The starting design is a nanobody that sits against a cytochrome c domain-containing protein from an unclassified Nitrospirota bacterium. No assay stands behind this account: all structures and effects on binding are model predictions. Both chains are numbered sequentially, without an antibody numbering scheme.

Target: MSCSCVSRATAGSALAAGNKAEGAKVYKQQCAACHGDTGKGDGPSAKTLKPAPTNLTDAKLMSSRSDADLAKIVKDGGAKHGKSPLMPGLGATWSKQQMDDMVAHMRDLCKCQGKK

Starting nanobody: QVQLVESGGGSVQAGGSLRLSCAASGNTSGLRVMGWFRQGPGKEREGVASIDLKTGSIYYTDSVKGRFTISQDNAKNTIYLQMNSLKPEDTAMYFCAGFAFDYVPGTGIQARIYWGRGTQVTVSS

The predicted pose of the binder on its target:
Amino acid sequence: MSCSCVSRATAGSALAAGNKAEGAKVYKQQCAACHGDTGKGDGPSAKTLKPAPTNLTDAKLMSSRSDADLAKIVKDGGAKHGKSPLMPGLGATWSKQQMDDMVAHMRDLCKCQGKK
Amino acid sequence: QVQLVESGGGSVQAGGSLRLSCAASGNTSGLRVMGWFRQGPGKEREGVASIDLKTGSIYYTDSVKGRFTISQDNAKNTIYLQMNSLKPEDTAMYFCAGFAFDYVPGTGIQARIYWGRGTQVTVSS
């Protein structure tokens, strides 16, 4: 049996983009301690952070950033983008697929699309 | 888990220098970022400087650029803050902080933030 996605993915062409379920797993392990399980900036470690972690469910804010803008923040880390100096650039060592998966999860959190 | 211990604080006259150290101990294999925060009298804690231990990327808050230098000792899980040209407004409790990925049995890798107890820096005019 071929992979259930292969034949339909080639018909859709865009299905090689982010897998939000895979992004959610990485998010839970690496981001949620600060950003919260639901992305509201309310994770258990957020109390000590200045500035507070971004509320990733804020559709107005998140829509103002392109997918590329989000990827750059995750790649560079928070300090270079006016966020916590303790937020590492986790995406600096990720594959394109891993980054696409994370961005897909972040769009799921805000229920929104980014600008182009 | 990680313990962070600061040292090197003290009193100095304006224009002077101090060097702070923060030694990390315990299970330090997951440490990704270390940095310095400070809290002055009646003020909120603010970030001062940080270093990403994996990439070497360094951050300074604007008020200390050119005067403070963060560095790391690759072999000792220690960071330093060289503070030159100190001003009375640099008076604060200085805290070491670390961002780490800890292995938690049953759960796996979890991100954690660790804080030291702080070391006092006092700069008199």

The nanobody gathers around a target loop bearing Pro85, Leu86 and Pro88. Its Arg32 and Val33 (CDR1), Phe37 (framework), Ser50 and Tyr59 (CDR2), and Ala97, Phe99 and Ile113 (CDR3) all touch this stretch. To the sides, its Phe101 lies against target Gln30 and Leu90, and its framework Trp115 hydrogen-bonds to target Thr48. Mutations are always in the nanobody, and each candidate is built on and compared with the running best, initially this design.

The first candidate, Tyr59Arg in CDR2, is expected to weaken binding. The tyrosine rests on the target's Ala79 and Pro85, whereas with arginine the nanobody cannot be placed reliably. A flexible, charged chain is probably a poor substitute for a flat ring on these nonpolar residues.

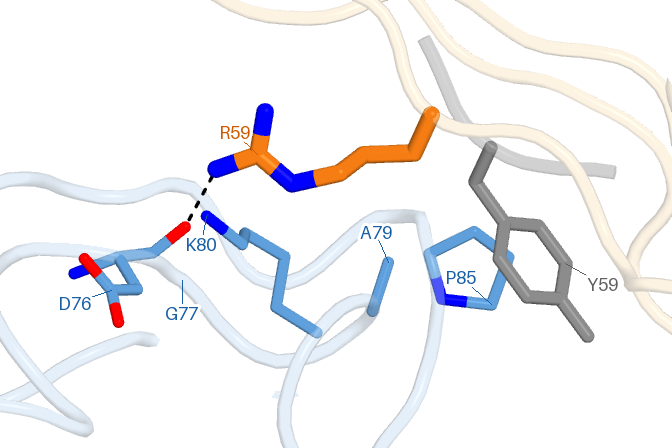
Tyr59Arg near target Ala79, Lys80 and Pro85, with the old side chain in gray, the new one in orange and target residues in blue. In every panel, a dashed line is a polar contact in that particular model; the text goes by what most predictions agree on, which may be fewer bonds.

With Lys54Pro in CDR2 and Ile113Leu in CDR3, predicted binding weakens. Lys54 has no regular partner, but Ile113 fits among the target's Cys34, Ser45, Leu49 and Leu86. The mutant's position on the target is uncertain. Proline may strain CDR2, or leucine's different branching may spoil the fit; the pair cannot be separated.

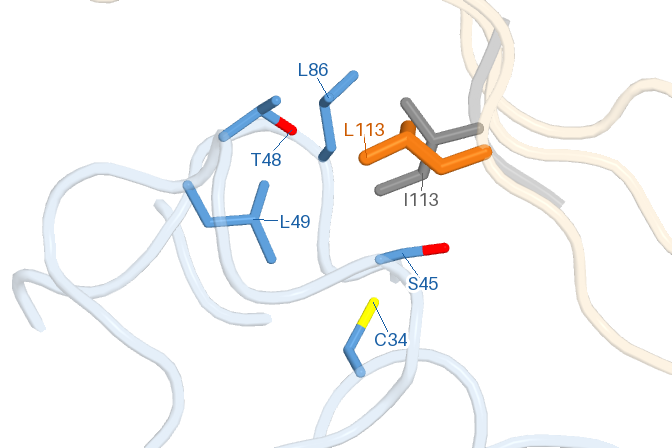
Ile113Leu among target Cys34, Ser45, Leu49 and Leu86.

There is reason to expect that Phe99Val in CDR3 makes binding neither stronger nor weaker. The ring touches target Pro88, while valine touches Leu86 instead, and the nanobody's Ile113 loses its own contact with Leu86. The rearranged packing appears roughly equivalent, and the starting design remains the running best.

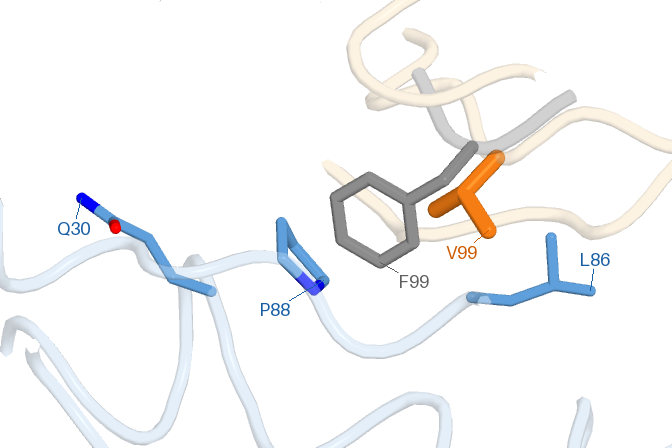
Phe99Val beside target Leu86 and Pro88.

Met34Leu in CDR1 and Thr55Ile in CDR2 are together expected to improve binding. Neither residue at 34 keeps contact with the target, but isoleucine at 55 reaches target Ala92, which threonine does not. The nanobody's Asp52 also gains a hydrogen bond to the backbone of target Gly89, and Phe99 extends to Leu86. Added nonpolar contact is a plausible cause, though Leu34 could help from within the fold. Both mutations are carried forward.

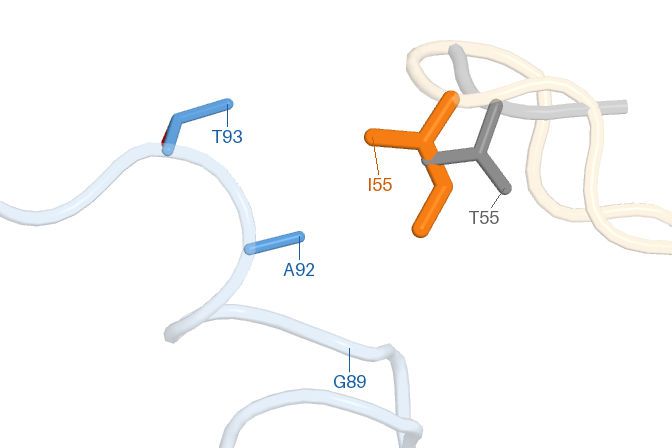
Thr55Ile near target Gly89, Ala92 and Thr93.

With Phe99Ile, modelled binding weakens. Phenylalanine now spans the target's Leu86 and Pro88; isoleucine keeps only Leu86, although the nanobody's Phe101 picks up Pro88. Valine makes that same Leu86 contact without apparent cost in the earlier background, so the contacts do not fully explain the decline.

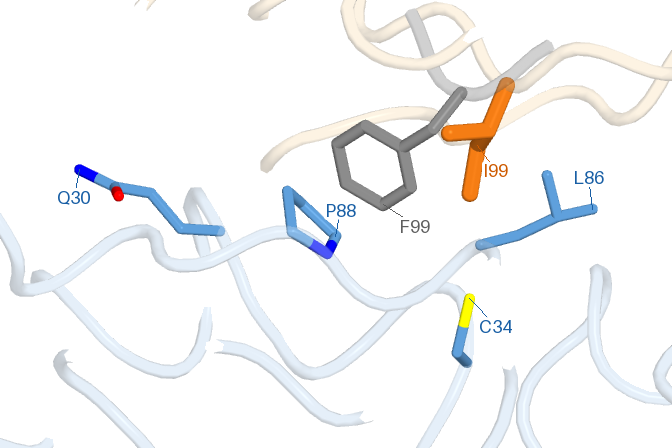
Phe99Ile with target Gln30, Cys34, Leu86 and Pro88.

Ser50Ala in CDR2 should make binding neither stronger nor weaker. Serine lies against target Pro85 and hydrogen-bonds to its backbone. Alanine lacks the hydroxyl and only grazes the proline, and the nanobody's Phe99 lets go of Leu86. The bond seems to be worth little overall, perhaps because a hydroxyl must give up water to form it. Serine stays.

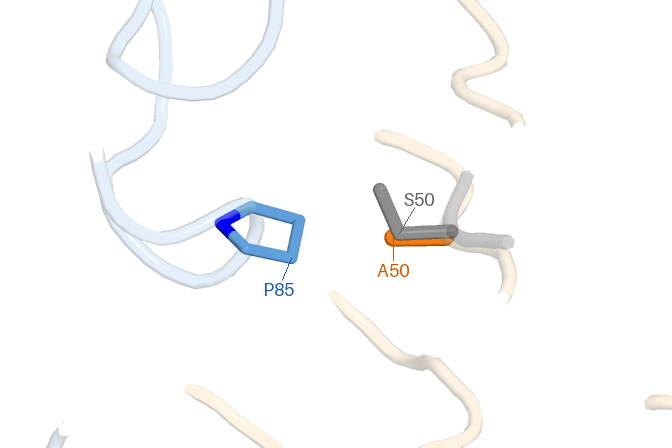
Ser50Ala beside target Pro85.

Val33Ile in CDR1 is expected to leave binding as it is. Both side chains sit on the target's Leu86 and Pro88. Around them, the nanobody's Trp115 gains contact with Leu86, Phe99 loses it, and Ser50 gives up its hydrogen bond. The extra carbon apparently fits but merely redistributes the packing, and valine is retained.

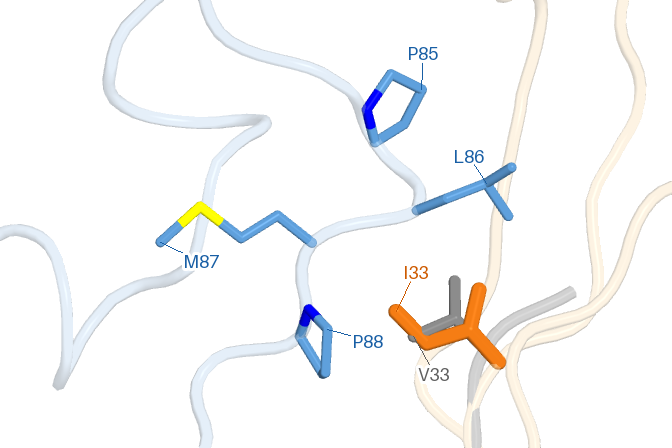
Val33Ile against the target loop from Pro85 to Pro88.

With Ala97Gly and Phe101Tyr, both in CDR3, computed binding weakens. Removing the methyl group at 97 nearly ends its contact with target Leu86, which also loses the nanobody's Phe99 while gaining Trp115. Tyrosine at 101 lies on target Gln30 and Leu90 as phenylalanine does, with no new hydrogen bond. Looser packing around Leu86 may be responsible, but neither mutation is tested alone here.

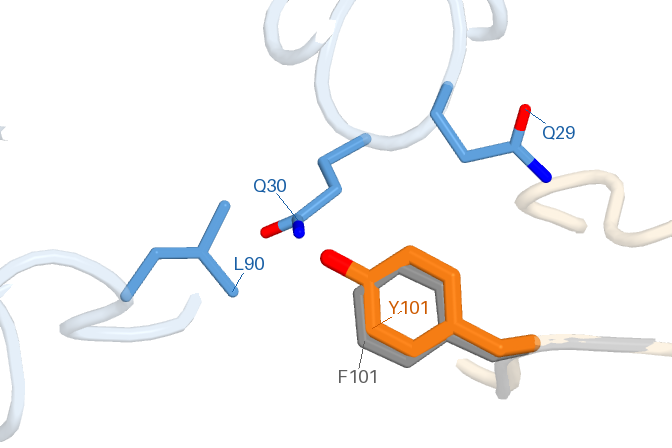
Phe101Tyr near target Gln29, Gln30 and Leu90.

There is reason to expect that Tyr59Trp, Ala97Gly and Phe99Leu together make binding stronger. Tryptophan covers target Ala79 and Pro85 with a broader ring than tyrosine's. Gly97 again scarcely reaches Leu86, Trp115 again moves onto it, and Leu99 holds Pro88 alone. The nanobody's Asp52 loses its bond to target Gly89, and Ile55 its firm contact with Ala92. The larger ring may outweigh these losses, though the credit belongs to the set. All three enter the running best, showing that Gly97 is acceptable in suitable company.

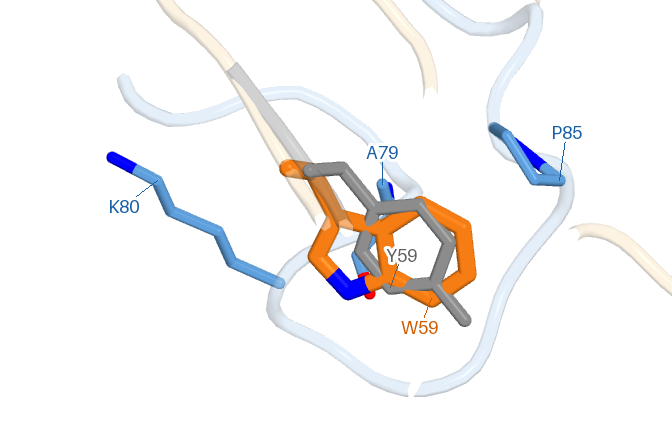
Tyr59Trp over target Ala79, Lys80 and Pro85.

Ile55Ser and Trp59Tyr in CDR2, with Gln110Glu in CDR3, are expected to weaken binding greatly. Beforehand, Ile55 brushes the target's Gly89, Ala92 and Thr93, Trp59 covers Ala79 and Pro85, and Gln110 has no lasting partner. Afterward, no dependable arrangement emerges. Tyr59 serves in earlier designs, so its return seems an incomplete explanation; lost nonpolar surface at 55 and the new negative charge may contribute.

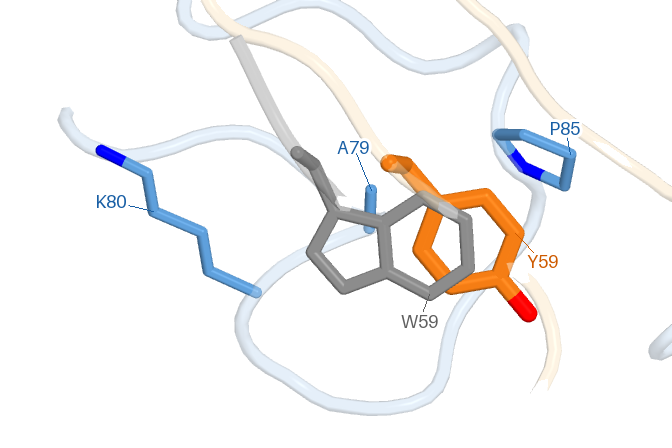
Trp59Tyr beside target Ala79, Lys80 and Pro85.

With Ser50Asp, Gly97Pro and Phe101Asp, predicted binding falls sharply. The original residues meet target Pro85, the edge of Leu86, and Gln30 and Leu90, respectively, but the mutant finds no convincing fit. Carboxylates are costly to bury against nonpolar groups, and proline could distort the strand leading into CDR3. Any of the three might be at fault.

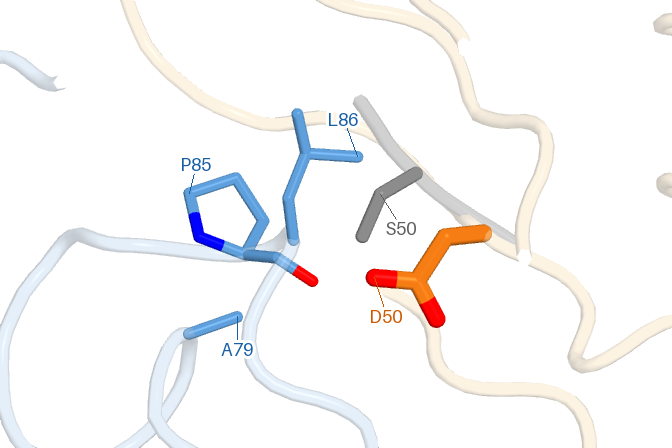
Ser50Asp near target Ala79, Pro85 and Leu86.

Arg32Glu in CDR1 is likely, on the model's evidence, to make binding weaker. In the running best, arginine lies along target Pro88 and hydrogen-bonds to the backbone of Gly89. Glutamate only skims Pro88 and Leu90. It is shorter and cannot donate a hydrogen bond to a backbone carbonyl, which probably accounts for the loss.

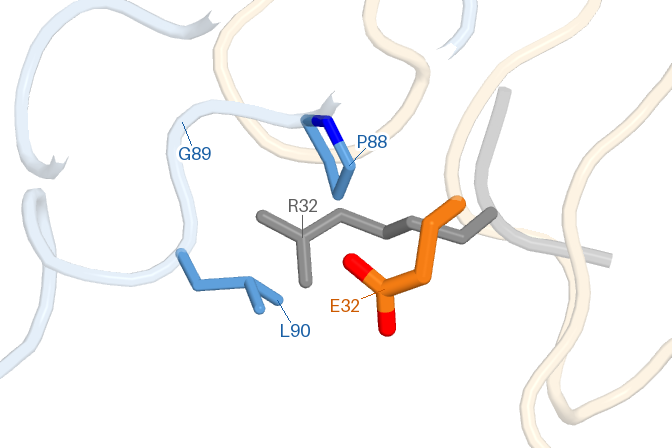
Arg32Glu beside target Pro88, Gly89 and Leu90.

Phe101Tyr, now on its own, is expected to improve binding. The ring keeps its place on target Gln30 and Leu90, and this time tyrosine also hydrogen-bonds to the Gln30 backbone. The nanobody's Asp52 and Ile55 regain their contacts with target Gly89 and Ala92. The same mutation forms no such bond in the earlier pair, which suggests that the hydroxyl's value depends on the surrounding residues, since the backgrounds differ at 59 and 99. Tyr101 joins the running best.

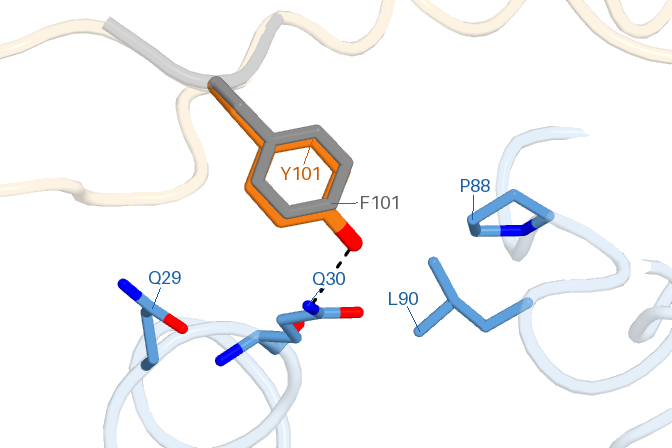
Phe101Tyr with target Gln29, Gln30, Pro88 and Leu90.

With Tyr101Gly, modelled binding weakens greatly. Glycine keeps none of the ring's packing on target Gln30 and Leu90, nor its hydrogen bond. Farther along CDR3, the backbone of Ala111 also loses a hydrogen bond to target Ser45. The ring therefore seems both to grip the target and to steady its own loop.

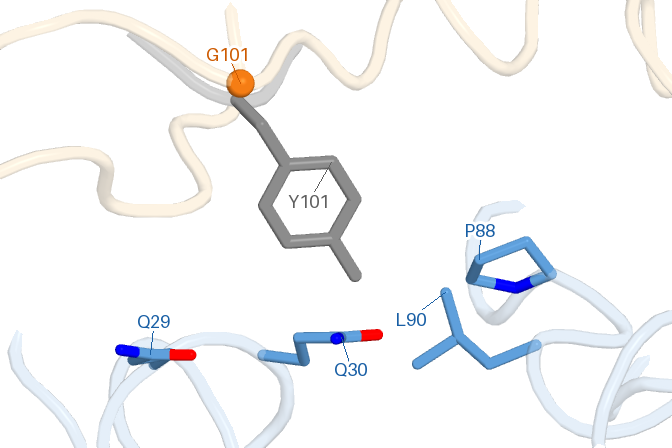
Tyr101Gly near target Gln30, Pro88 and Leu90.

There is reason to expect that Arg32Tyr, Trp59Thr and Ala111Val together make binding much weaker. Each original residue has a hydrogen bond to the target: Arg32 to the Gly89 backbone, Trp59 to the Ala79 backbone, and Ala111, through its main chain, to Ser45. Trp59 also covers Ala79, Lys80 and Pro85, a surface threonine is probably too small to span. The mutant cannot be positioned with confidence, and the individual costs are unknown.

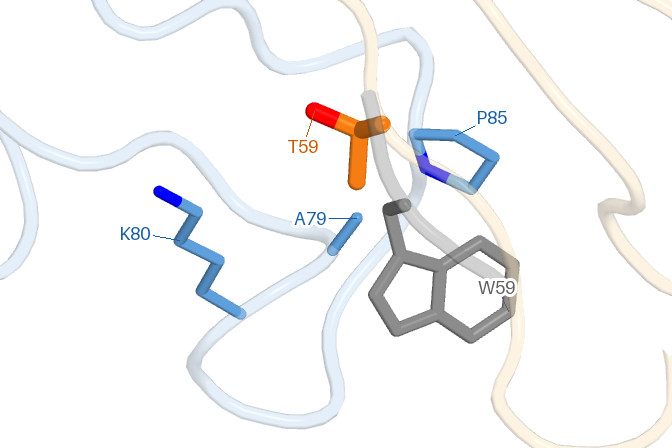
Trp59Thr near target Ala79, Lys80 and Pro85.

Thr107Arg in CDR3 is expected to improve binding. Neither side chain holds a consistent target contact in this comparison. The nanobody's Leu99 shifts from target Pro88 to Leu86, and its Glu44 loses a salt bridge to target Lys50. These changes do not explain the gain, although attraction to the nearby target Asp37 is a possibility. Arg107 is carried forward.

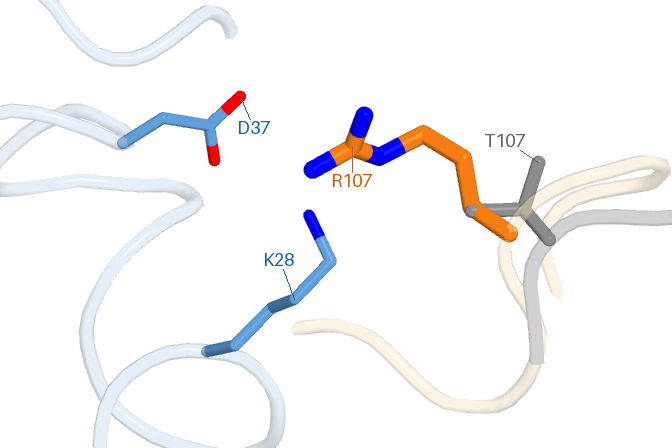
Thr107Arg near target Lys28 and Asp37.

With Gln110Ala in CDR3, predicted binding improves. Glutamine just reaches target Ala33, alanine lightly touches Gln29 and Ala33, and the nanobody's Ile113 loses contact with Ser45. The contacts offer no clear reason, though trimming a flexible polar side chain may help the loop settle beside the target helix. This candidate becomes the running best.

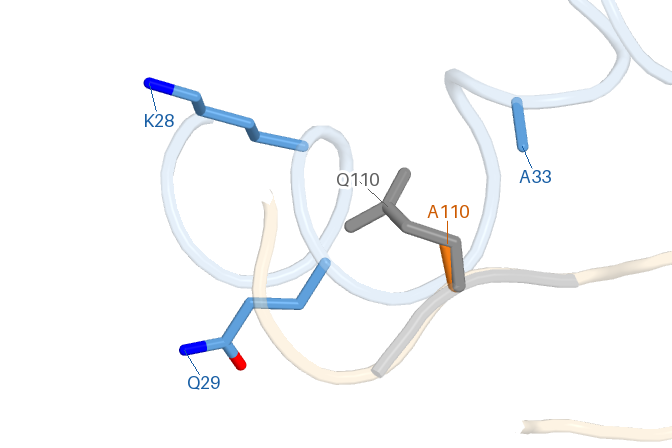
Gln110Ala beside target Lys28, Gln29 and Ala33.

Arg32Lys, Gly97Leu and Gly98Gln together should make binding far weaker. Lysine keeps target Pro88 but loses arginine's bond to Gly89. Both glycines lie at the fringe of target Leu86; Leu97 presses against it, while Gln98 finds no stable partner. CDR2 rearranges as well: Asp52, Lys54 and Ile55 pick up target Pro88, Leu90 and Gly89, but Ser50 no longer packs against Pro85, Ile55 leaves Ala92, and Trp59 loses its bond to Ala79. Added bulk near Leu86 may displace the nanobody, though the lysine's share cannot be separated.

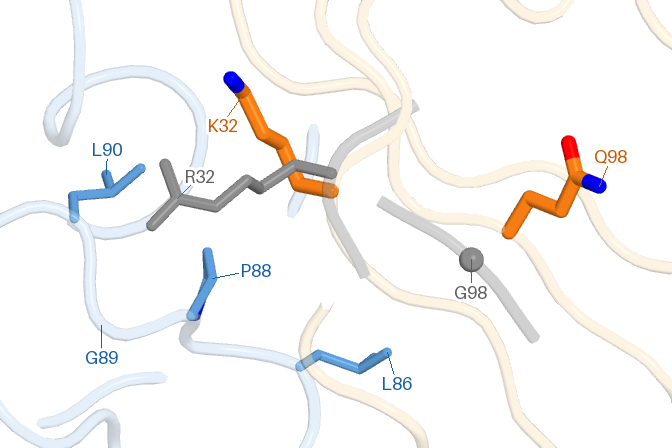
Arg32Lys and Gly98Gln around target Leu86, Pro88, Gly89 and Leu90.

The best design overall carries Met34Leu, Thr55Ile, Tyr59Trp, Ala97Gly, Phe99Leu, Phe101Tyr, Thr107Arg and Gln110Ala. It is predicted to bind far better than the start, with a confidently modelled interface in which Arg107 does form a salt bridge to target Asp37.

Final nanobody: QVQLVESGGGSVQAGGSLRLSCAASGNTSGLRVLGWFRQGPGKEREGVASIDLKIGSIWYTDSVKGRFTISQDNAKNTIYLQMNSLKPEDTAMYFCGGLAYDYVPGRGIAARIYWGRGTQVTVSS

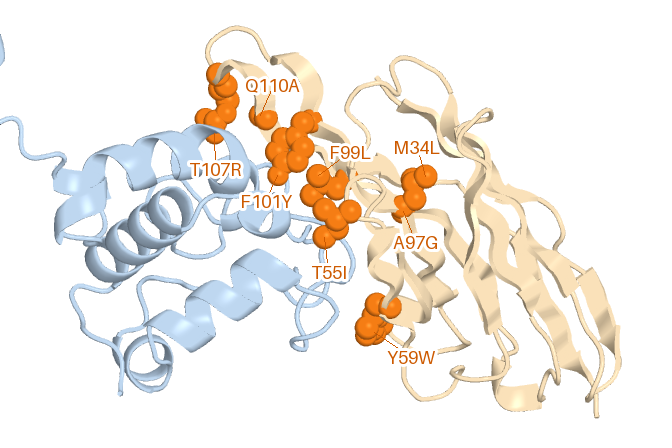
The whole final complex, with the target in pale blue, the nanobody in pale orange and side chains that differ from the start as orange spheres.

The predictions favor a binder that encloses the target's Pro85, Leu86 and Pro88 in nonpolar side chains, supplied here by Val33, Phe37, Leu99, Ile113 and Trp115. Around that core, they favor a tyrosine at 101 on target Gln30 and Leu90, a broad aromatic at 59 over Ala79, Lys80 and Pro85, and an arginine at 32 that lies along Pro88 and reaches the Gly89 backbone. At the rim, arginine at 107 and alanine at 110 each help in the model, while isoleucine at 55 has support only as part of a pair. Position 33 accepts valine or isoleucine, 50 accepts serine or alanine, and the preference among hydrophobic residues at 99 seems to depend on context.

The predictions argue against removing the ring at 101, placing arginine at 59 or reversing the charge at 32. Less certainly, because these changes come only in groups, they also discourage acidic residues at 50 and 101, proline at 54 or 97, and bulky side chains at 97 and 98, where the nanobody passes close to the target's Leu86.